The target is a DUF1311 domain-containing protein from Paracoccus, and the sequence used here may be one domain of it.

Target sequence: MIGPLAVIALVQVASSGPYIPAPQVLHLCVPPADPIEDQATLERHGIEEREEYIRYFNDLNAYLLCLQKSQTDIIQQSNVWHERYKEKFLSE

The binding site is almost entirely helical. Its main stretch runs from Ile54 to His82, where nonpolar side chains such as Phe57, Leu60, Leu64, Ile75 and Trp81 lie among polar ones such as Gln68, Gln71 and Ser78. A shorter helical patch from Ala22 to Leu26 and the loop residue Tyr19 lie alongside.

The binder is a 65-residue, three-helix miniprotein that starts from this sequence: QVEEFKKSNKRFEQLVQTEQFEQFLRFQLGEAGKDQKVIQQVKQEELEMVDIIQKIINQIDDYLQ

Predicted structure:
């Protein structure tokens, strides 16, 4: 169905509507564009191949940080709801 | 180092497999969260994200070598 980028989008799709009020699932992360490997294209744009891979790994690291923040937000929200559940339905 | 990311990713993987996370999804997904098939699909897709993150960590680790 949908590639790695769609994991967060699938959470939104699973809700079946545009009215998902969960901010942490709205923290969509943009994956890095693949590195340009075609030498003719690199020369045409004046890009050194090593610098293109440096750009890719910088973007990959930014993508990882975005994903980590999304996971952290989900963990925090899950703990909030769990604490409310315990308060309402469990004595301890 | 990427060890912090590995630990955070592992903690998330553990959460995804709990009843607590299913309860969270039921609240967050509204009407769609009433369908257990939707809940299971979302859990599977979050575990796939855990695998993707591990692969990204490995790529960054190799780059820094």
């Amino acid at each position: 169905m949908i590639g790695p980028l769609a994991v967060i989008a699938l959470v939104q799709v699973a809700s079946s509507g545009p009215y998902i009020p969960a901010p942490q699932v709205l923290h969509l992360c943009v994956p890095p564009a693949d590195p340009i490997e075609d030498q003719a294209t690199l020369e045409r744009h004046g890009i050194e191949e090593r610098e293109e891979y440096i750009r890719y790994f910088n973007d990959l690291n930014a993508y990882l940080l975005c994903l980590q923040k999304s996971q952290t937000d989900i963990i925090q929200q899950s703990n909030v709801w769990h604490e409310r559940y315990k308060e309402k339905f469990l004595s301890e | 180092q990427v060890e912090e990311f590995k630990k955070s990713n592992k903690r998330f993987e553990q959460l995804v497999q709990t009843e607590q996370f299913e309860q969270f999804l039921r609240f967050q997904l509204g009407e769609a969260g009433k369908d257990q098939k939707v809940i299971q699909q979302v859990k599977q897709e979050e575990l796939e994200m855990v695998d993707i993150i591990q692969k990204i960590i490995n790529q960054i680790d190799d780059y820094l070598q």

All structures and binding effects described here are predicted by computation, and none is measured in the laboratory. Each variant is made from the working design, meaning the best design so far, and is compared with it.

## Variant 1: N9K

Asn9, in the binder's first helix, forms a hydrogen bond with target Gln71. When N9K is introduced, predicted binding is essentially unchanged. Lysine only grazes Gln71, and the binder settles into a different pose, which may make up for the missing bond. The working design keeps Asn9.

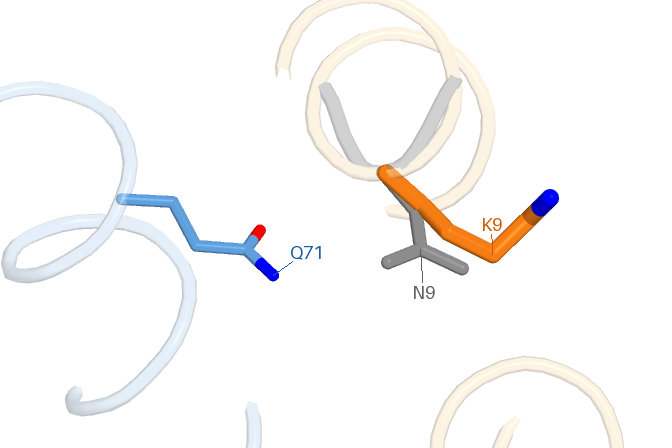
N9K beside target Gln71, with the old binder laid onto the new pose, the old side chain in gray, the new one in orange and the target residue in blue. Throughout, dashed lines are the polar contacts of just the one model drawn; only those that persist from model to model count as bonds in the text.

## Variant 2: I60L

Binder Ile60, in the third helix, rests against target Leu60 and Asn61. The replacement I60L modifies this contact, and predicted affinity rises. In a shifted pose, the leucine meets target Asn61 and Leu64, while binder Ser8 gains a hydrogen bond to target Gln71. Leucine has the same size as isoleucine but branches farther from the backbone, so the gain probably reflects a better match in shape. I60L is carried forward.

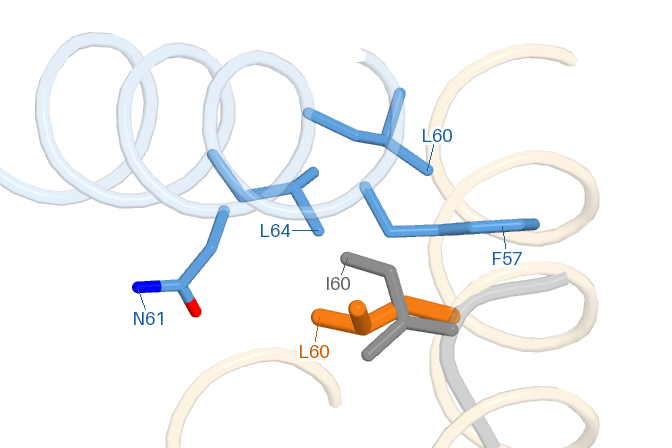
I60L among target Phe57, Leu60, Asn61 and Leu64.

## Variant 3: N9Q

N9Q adds a methylene group to the binder side chain that hydrogen-bonds to target Gln71. Modelling suggests that it severely hinders recognition of the target. No reliable pose emerges, so the new contacts cannot be read. The longer amide may be poorly placed for bonding, although length alone is no explanation, since lysine is tolerated in the starting design. Asn9 stays.

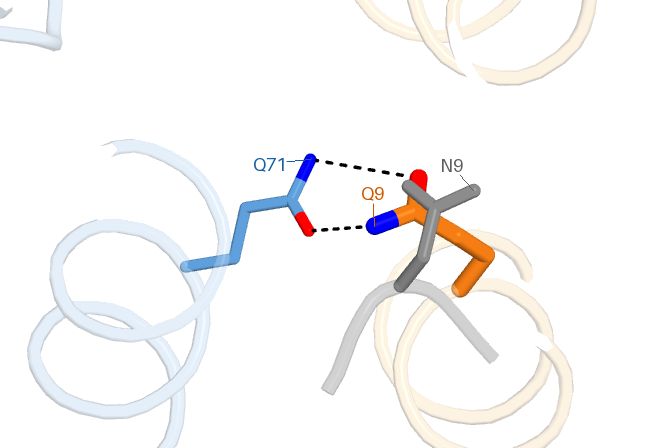
N9Q with target Gln71.

## Variant 4: Q28V

Gln28, in the binder's second helix, makes only glancing contact with target Gln77. The replacement Q28V is classed as neutral for predicted affinity. Valine finds no lasting partner on the target, and there was probably little to lose here. It is not adopted.

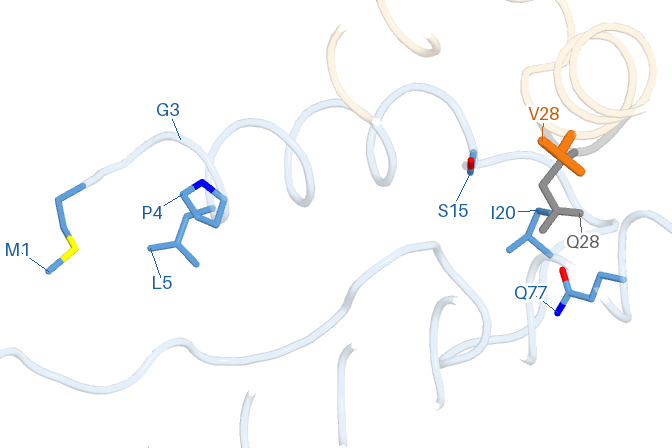
Q28V with target residues including Ser15, Ile20 and Gln77.

## Variant 5: Q20M

Binder Gln20, also in the second helix, hydrogen-bonds to target Ser78 and Asn79 and lies against His82. Predicted binding with Q20M worsens. Methionine keeps the His82 contact but has no amide to make the hydrogen bonds, which is the likely cost. Contacts also change elsewhere, with binder Ser8 losing its hold on target Gln68 and Gln71. Gln20 is retained.

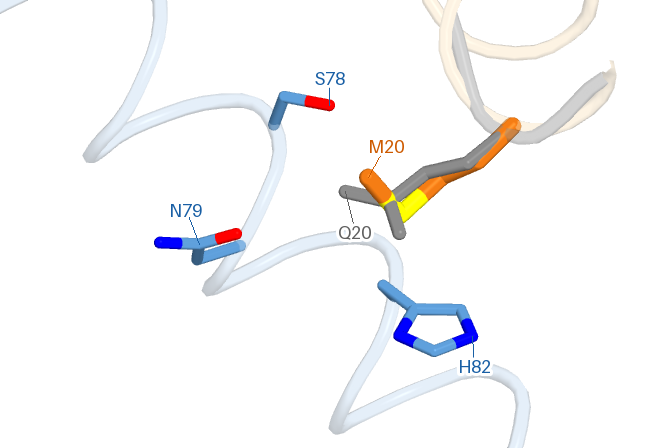
Q20M facing target Ser78, Asn79 and His82.

## Variant 6: F5Q

The ring of Phe5, in the binder's first helix, sits against target Leu64, Leu65 and Gln68. When F5Q is introduced into the working design, computed binding stays about the same. The pose changes, and glutamine hydrogen-bonds to target Gln68 and Gln71 while giving up the leucines. At the far end of the binder chain, Gln59 loses its bond to target Tyr56. Gains and losses appear to cancel, and the working design is unchanged.

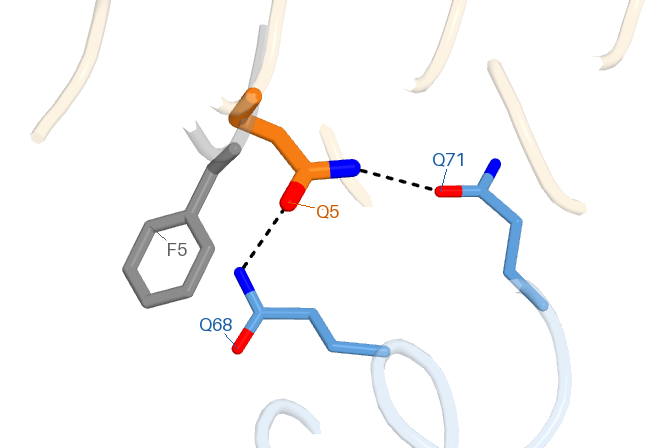
F5Q near target Gln68 and Gln71, with the old binder laid onto the new pose.

## Variant 7: E45Q

Glu45, in the binder's third helix, lightly brushes target Ala22 and Pro23. E45Q removes its negative charge, and predicted affinity holds steady. Glutamine makes similarly faint contact with those residues and with target Ser15 and Ser16. In this pose, the side chain seems too loosely engaged for the change to matter. Glu45 remains.

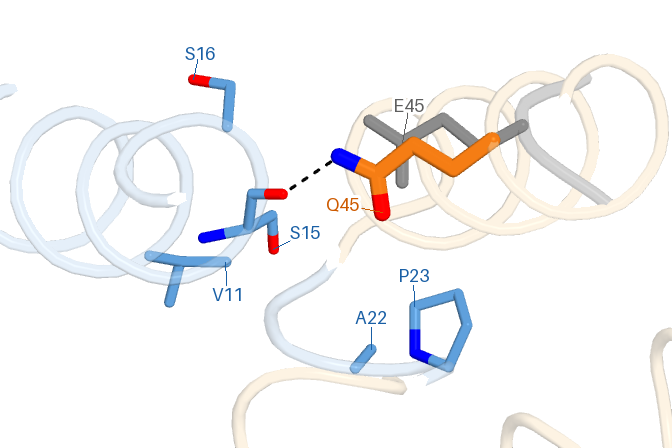
E45Q with target Val11, Ser15, Ser16, Ala22 and Pro23.

## Variant 8: F5H

F5H puts a smaller, polar ring where binder Phe5 meets target Leu64, Leu65 and Gln68. Modelling suggests that this enhances recognition of the target. Histidine stays against Leu64 and Gln68 and hydrogen-bonds to Gln68, including through the backbone. Binder Met49, Ile53 and Leu60 gain contacts, while Ser8 loses its own.

Phenylalanine offers nonpolar contact here, and glutamine offers hydrogen bonds. Histidine probably does better because it supplies both. F5H joins I60L in the working design.

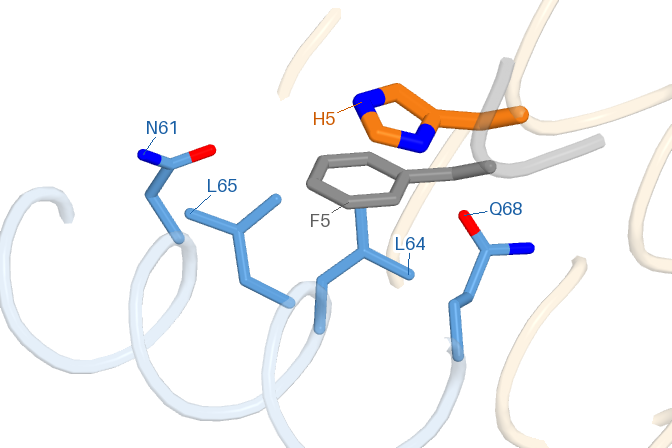
F5H among target Asn61, Leu64, Leu65 and Gln68.

## Variant 9: Q20L

Q20L places a branched hydrocarbon where binder Gln20 bonds to target Ser78 and Asn79 and touches His82. The prediction classes it as affinity-reducing. The pose shifts, and leucine, like methionine, keeps only His82 of those partners. Different nonpolar shapes give the same result, which suggests that the hydrogen bonds are what this position contributes. The working design keeps Gln20.

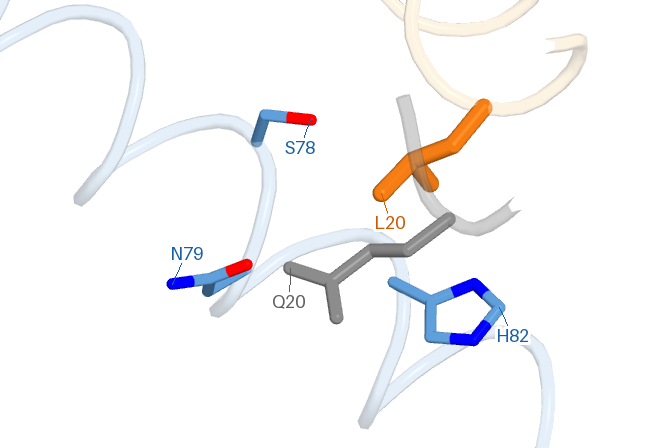
Q20L beside target Ser78, Asn79 and His82.

## Variant 10: L15F and E46D

This variant combines L15F and E46D. Leu15, in the binder's first helix, contacts target Ile75 and Ser78, while Glu46, in its third, lies against target His27 and hydrogen-bonds to it. Predicted binding with the pair improves.

Phe15 has the same partners as the leucine. The shorter Asp46 gives up His27 and only skims target Tyr19 and Ala22. As the pose shifts, binder Ile53 reaches target Gln68 and binder Met49 leaves target Leu67. A better overall seating may explain the gain, but neither replacement is tested alone, so neither can take the credit. Both are carried forward.

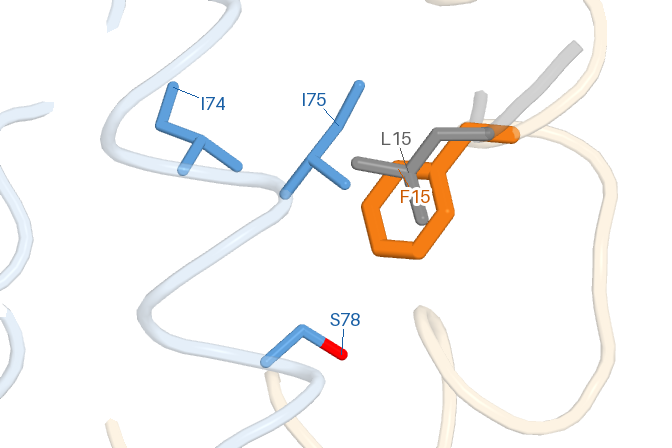
L15F with target Ile74, Ile75 and Ser78.

## Variant 11: F12I

Phe12, in the binder's first helix, lies across target Gln71, Ile74 and Ile75. When F12I is introduced, predicted binding is greatly weakened, and the binder can no longer be placed with confidence. Isoleucine is also hydrophobic, so the likely shortcoming is shape: a compact, branched side chain cannot cover the surface that a broad ring does. Phe12 stays.

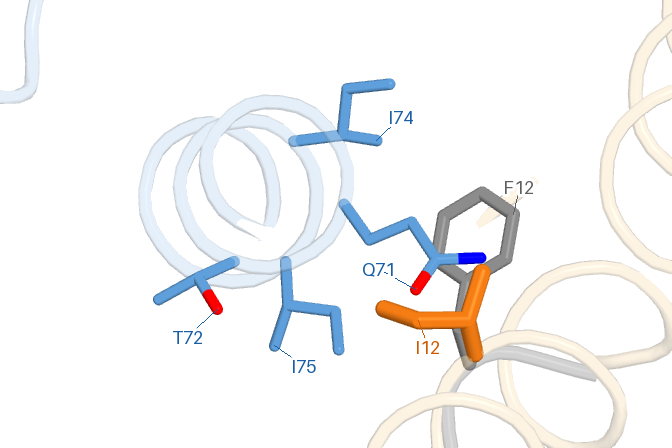
F12I laid onto the earlier design's pose, with target Gln71, Thr72, Ile74 and Ile75.

## Variant 12: F15S

Binder Phe15 rests on target Ile75 and Ser78. F15S trades its ring for a small hydroxyl side chain, and computed affinity holds steady. Serine scarcely reaches Ile75, so the ring's contacts appear dispensable. This is a further reason not to attribute the gain in variant 10 to phenylalanine alone. With no advantage to serine, Phe15 remains.

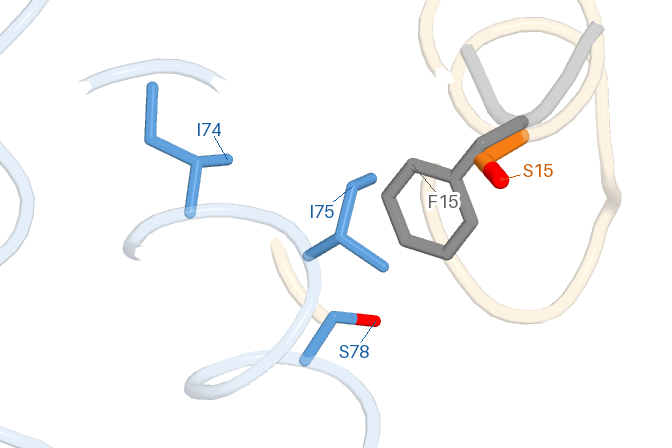
F15S near target Ile74, Ile75 and Ser78.

## Variant 13: L60T

In the working design, binder Leu60 nestles against target Leu60, Asn61 and Leu64. Modelling suggests that L60T strongly hinders recognition. Threonine makes only marginal contact with target Phe57 and Leu60, although binder Ile53 picks up target Leu64. Being short, polar and branched near the backbone, threonine probably leaves this largely hydrophobic patch underfilled. The leucine is kept.

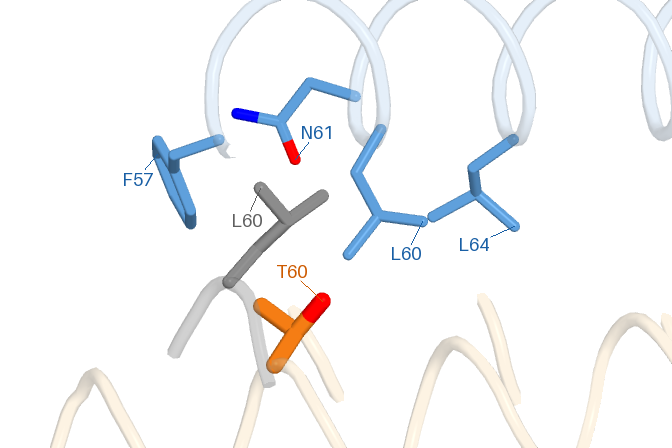
L60T among target Phe57, Leu60, Asn61 and Leu64.

## Variant 14: E45Q

E45Q returns in a design that has since acquired F5H, L15F and E46D, and in which binder Glu45 sits against target Pro23. Here the replacement is predicted to reduce affinity. The pose moves, and glutamine leaves Pro23 for faint contact with target Pro4 and Leu5. The closer engagement of Glu45 may explain the contrast with variant 7, a reminder that a replacement's effect depends on the surrounding design. Glu45 is retained.

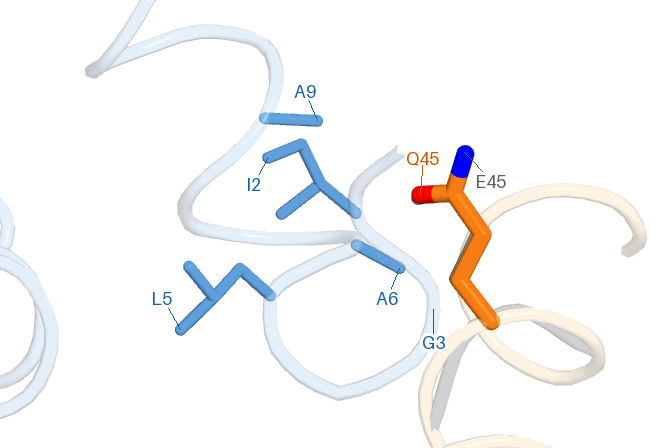
E45Q with target Ile2, Gly3, Leu5, Ala6 and Ala9, the old binder laid onto the new pose.

## Variant 15: Y63L

Binder Tyr63, near the end of the third helix, leans on target Phe57. Predicted binding with Y63L holds. Leucine contacts the same ring, which suggests that a nonpolar surface is enough here, without tyrosine's aromatic ring or hydroxyl. The working design is unchanged.

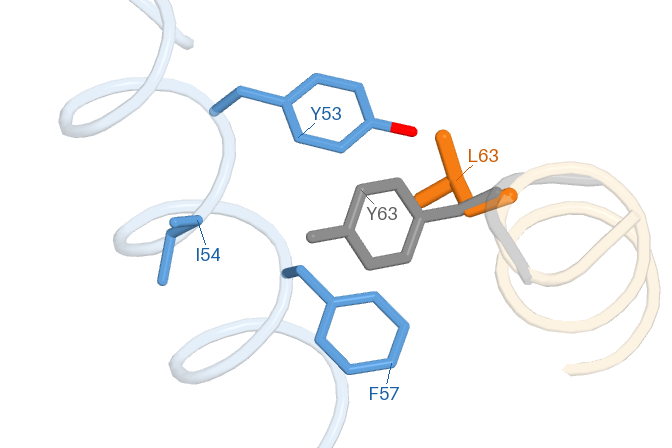
Y63L beside target Tyr53, Ile54 and Phe57.

## Variant 16: F15Q

F15Q puts a flexible amide where binder Phe15 meets target Ile75 and Ser78. When it is introduced, modelled binding is essentially unchanged. Glutamine keeps contact with Ile75 and hydrogen-bonds to Ser78, but binder Gln20 loses its own bond to that serine. The new bond thus seems to replace an existing one with no net benefit. Phe15 stays.

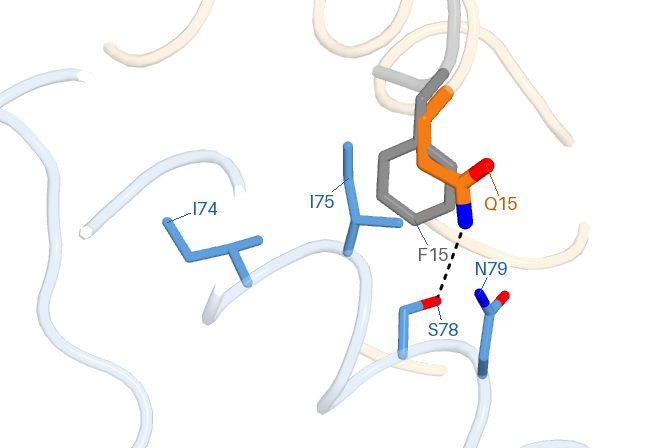
F15Q with target Ile74, Ile75, Ser78 and Asn79.

## Variant 17: M49E

Met49, in the binder's third helix, covers target Ala22, Val25 and Leu26. M49E puts a charge at this position, and predicted affinity falls sharply. Glutamate makes no stable contact with the target. The pose shifts, the contacts of binder His5 rearrange, and binder Ile53 loses target Gln68 and Gln71. Burying a carboxylate against nonpolar side chains strips away its water without offering a partner, which is the probable cause. Met49 is kept.

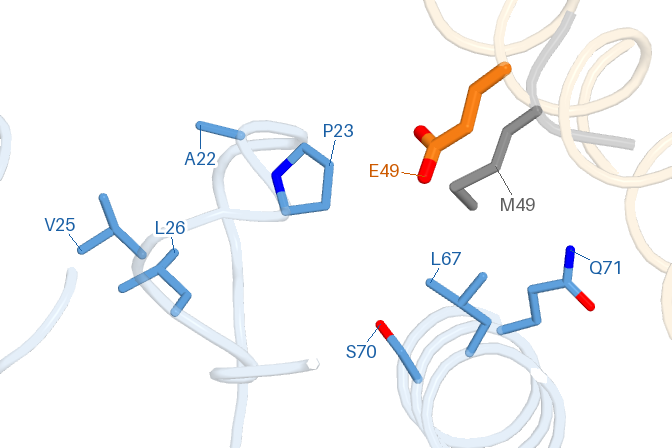
M49E with target residues including Ala22, Val25, Leu26 and Gln71.

## Variant 18: L60H

L60H brings a polar ring to the spot where binder Leu60 touches target Leu60, Asn61 and Leu64. Modelling suggests that it hinders recognition. Histidine holds on to target Leu60 but loses Asn61 and Leu64. Its bulk may explain why it costs less than threonine, yet it seems to fit this patch less well than leucine, which remains in place.

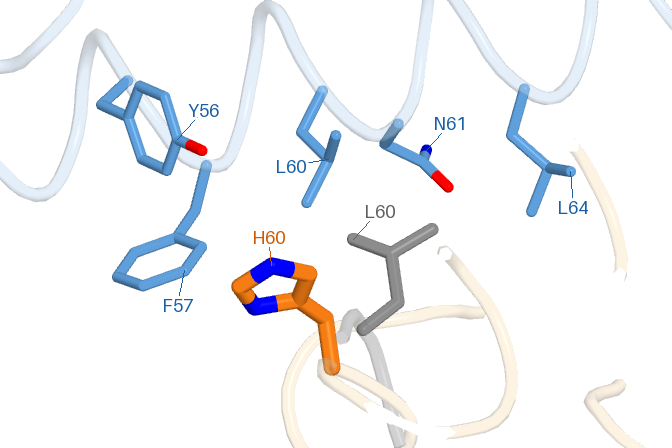
L60H among target Tyr56, Phe57, Leu60, Asn61 and Leu64.

## Variant 19: N9Y

N9Y exchanges binder Asn9, the hydrogen-bond partner of target Gln71, for a large aromatic residue. The prediction classes it as strongly affinity-reducing. There is no dependable pose to show why. A rigid ring may be hard to accommodate where asparagine fits and flexible lysine can adjust. The replacement is not adopted.

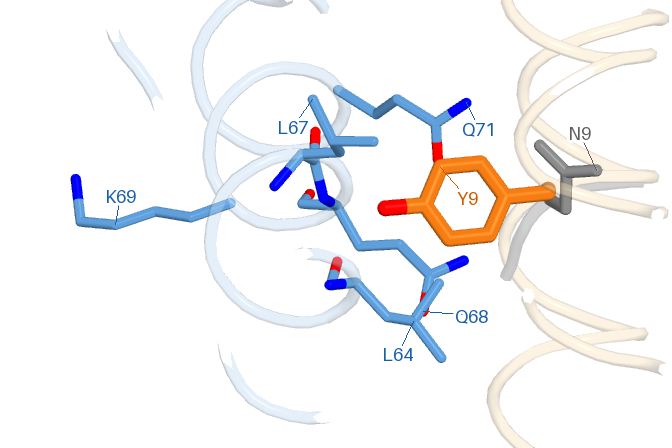
N9Y laid onto the earlier design's pose, with target Leu64, Leu67, Gln68, Lys69 and Gln71.

## The final design and what the target favors

The best design overall is variant 10, which carries F5H, L15F, E46D and I60L. Its predicted binding is far better than that of the starting design, and its interface is modelled with confidence.

Final sequence: QVEEHKKSNKRFEQFVQTEQFEQFLRFQLGEAGKDQKVIQQVKQEDLEMVDIIQKIINQLDDYLQ

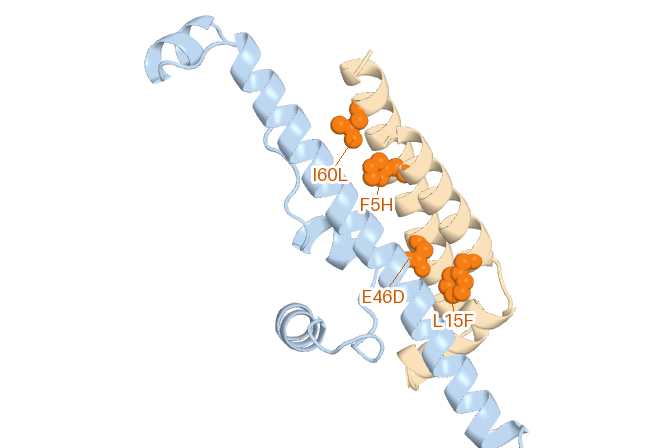
The whole final complex, with the target in pale blue, the binder in pale orange and the side chains that differ from the start as orange spheres.

The predictions favor a binder with well-fitted hydrophobic side chains at three positions. Position 12 suits a broad ring over target Ile74 and Ile75. Position 49 suits nonpolar methionine against target Ala22, Val25 and Leu26. Position 60 suits leucine against target Leu60 and Leu64, ahead of isoleucine, histidine and especially threonine. Binder Phe24, Phe27, Ile53 and Ile56 also line the interface, though no variant tests them.

The target's polar residues favor specific partners on the binder: His5 for target Gln68, Asn9 for target Gln71, and Gln20 for target Ser78 and Asn79. Binder position 15 accepts phenylalanine, serine or glutamine, and position 63 accepts tyrosine or leucine. Position 28 tolerates valine, though this is tested only in an earlier design.

The largest predicted penalties come from glutamine or tyrosine at binder position 9, isoleucine at 12, glutamate at 49 and threonine at 60. The predictions also advise against nonpolar side chains at 20, histidine at 60 and, in the final design, glutamine in place of Glu45.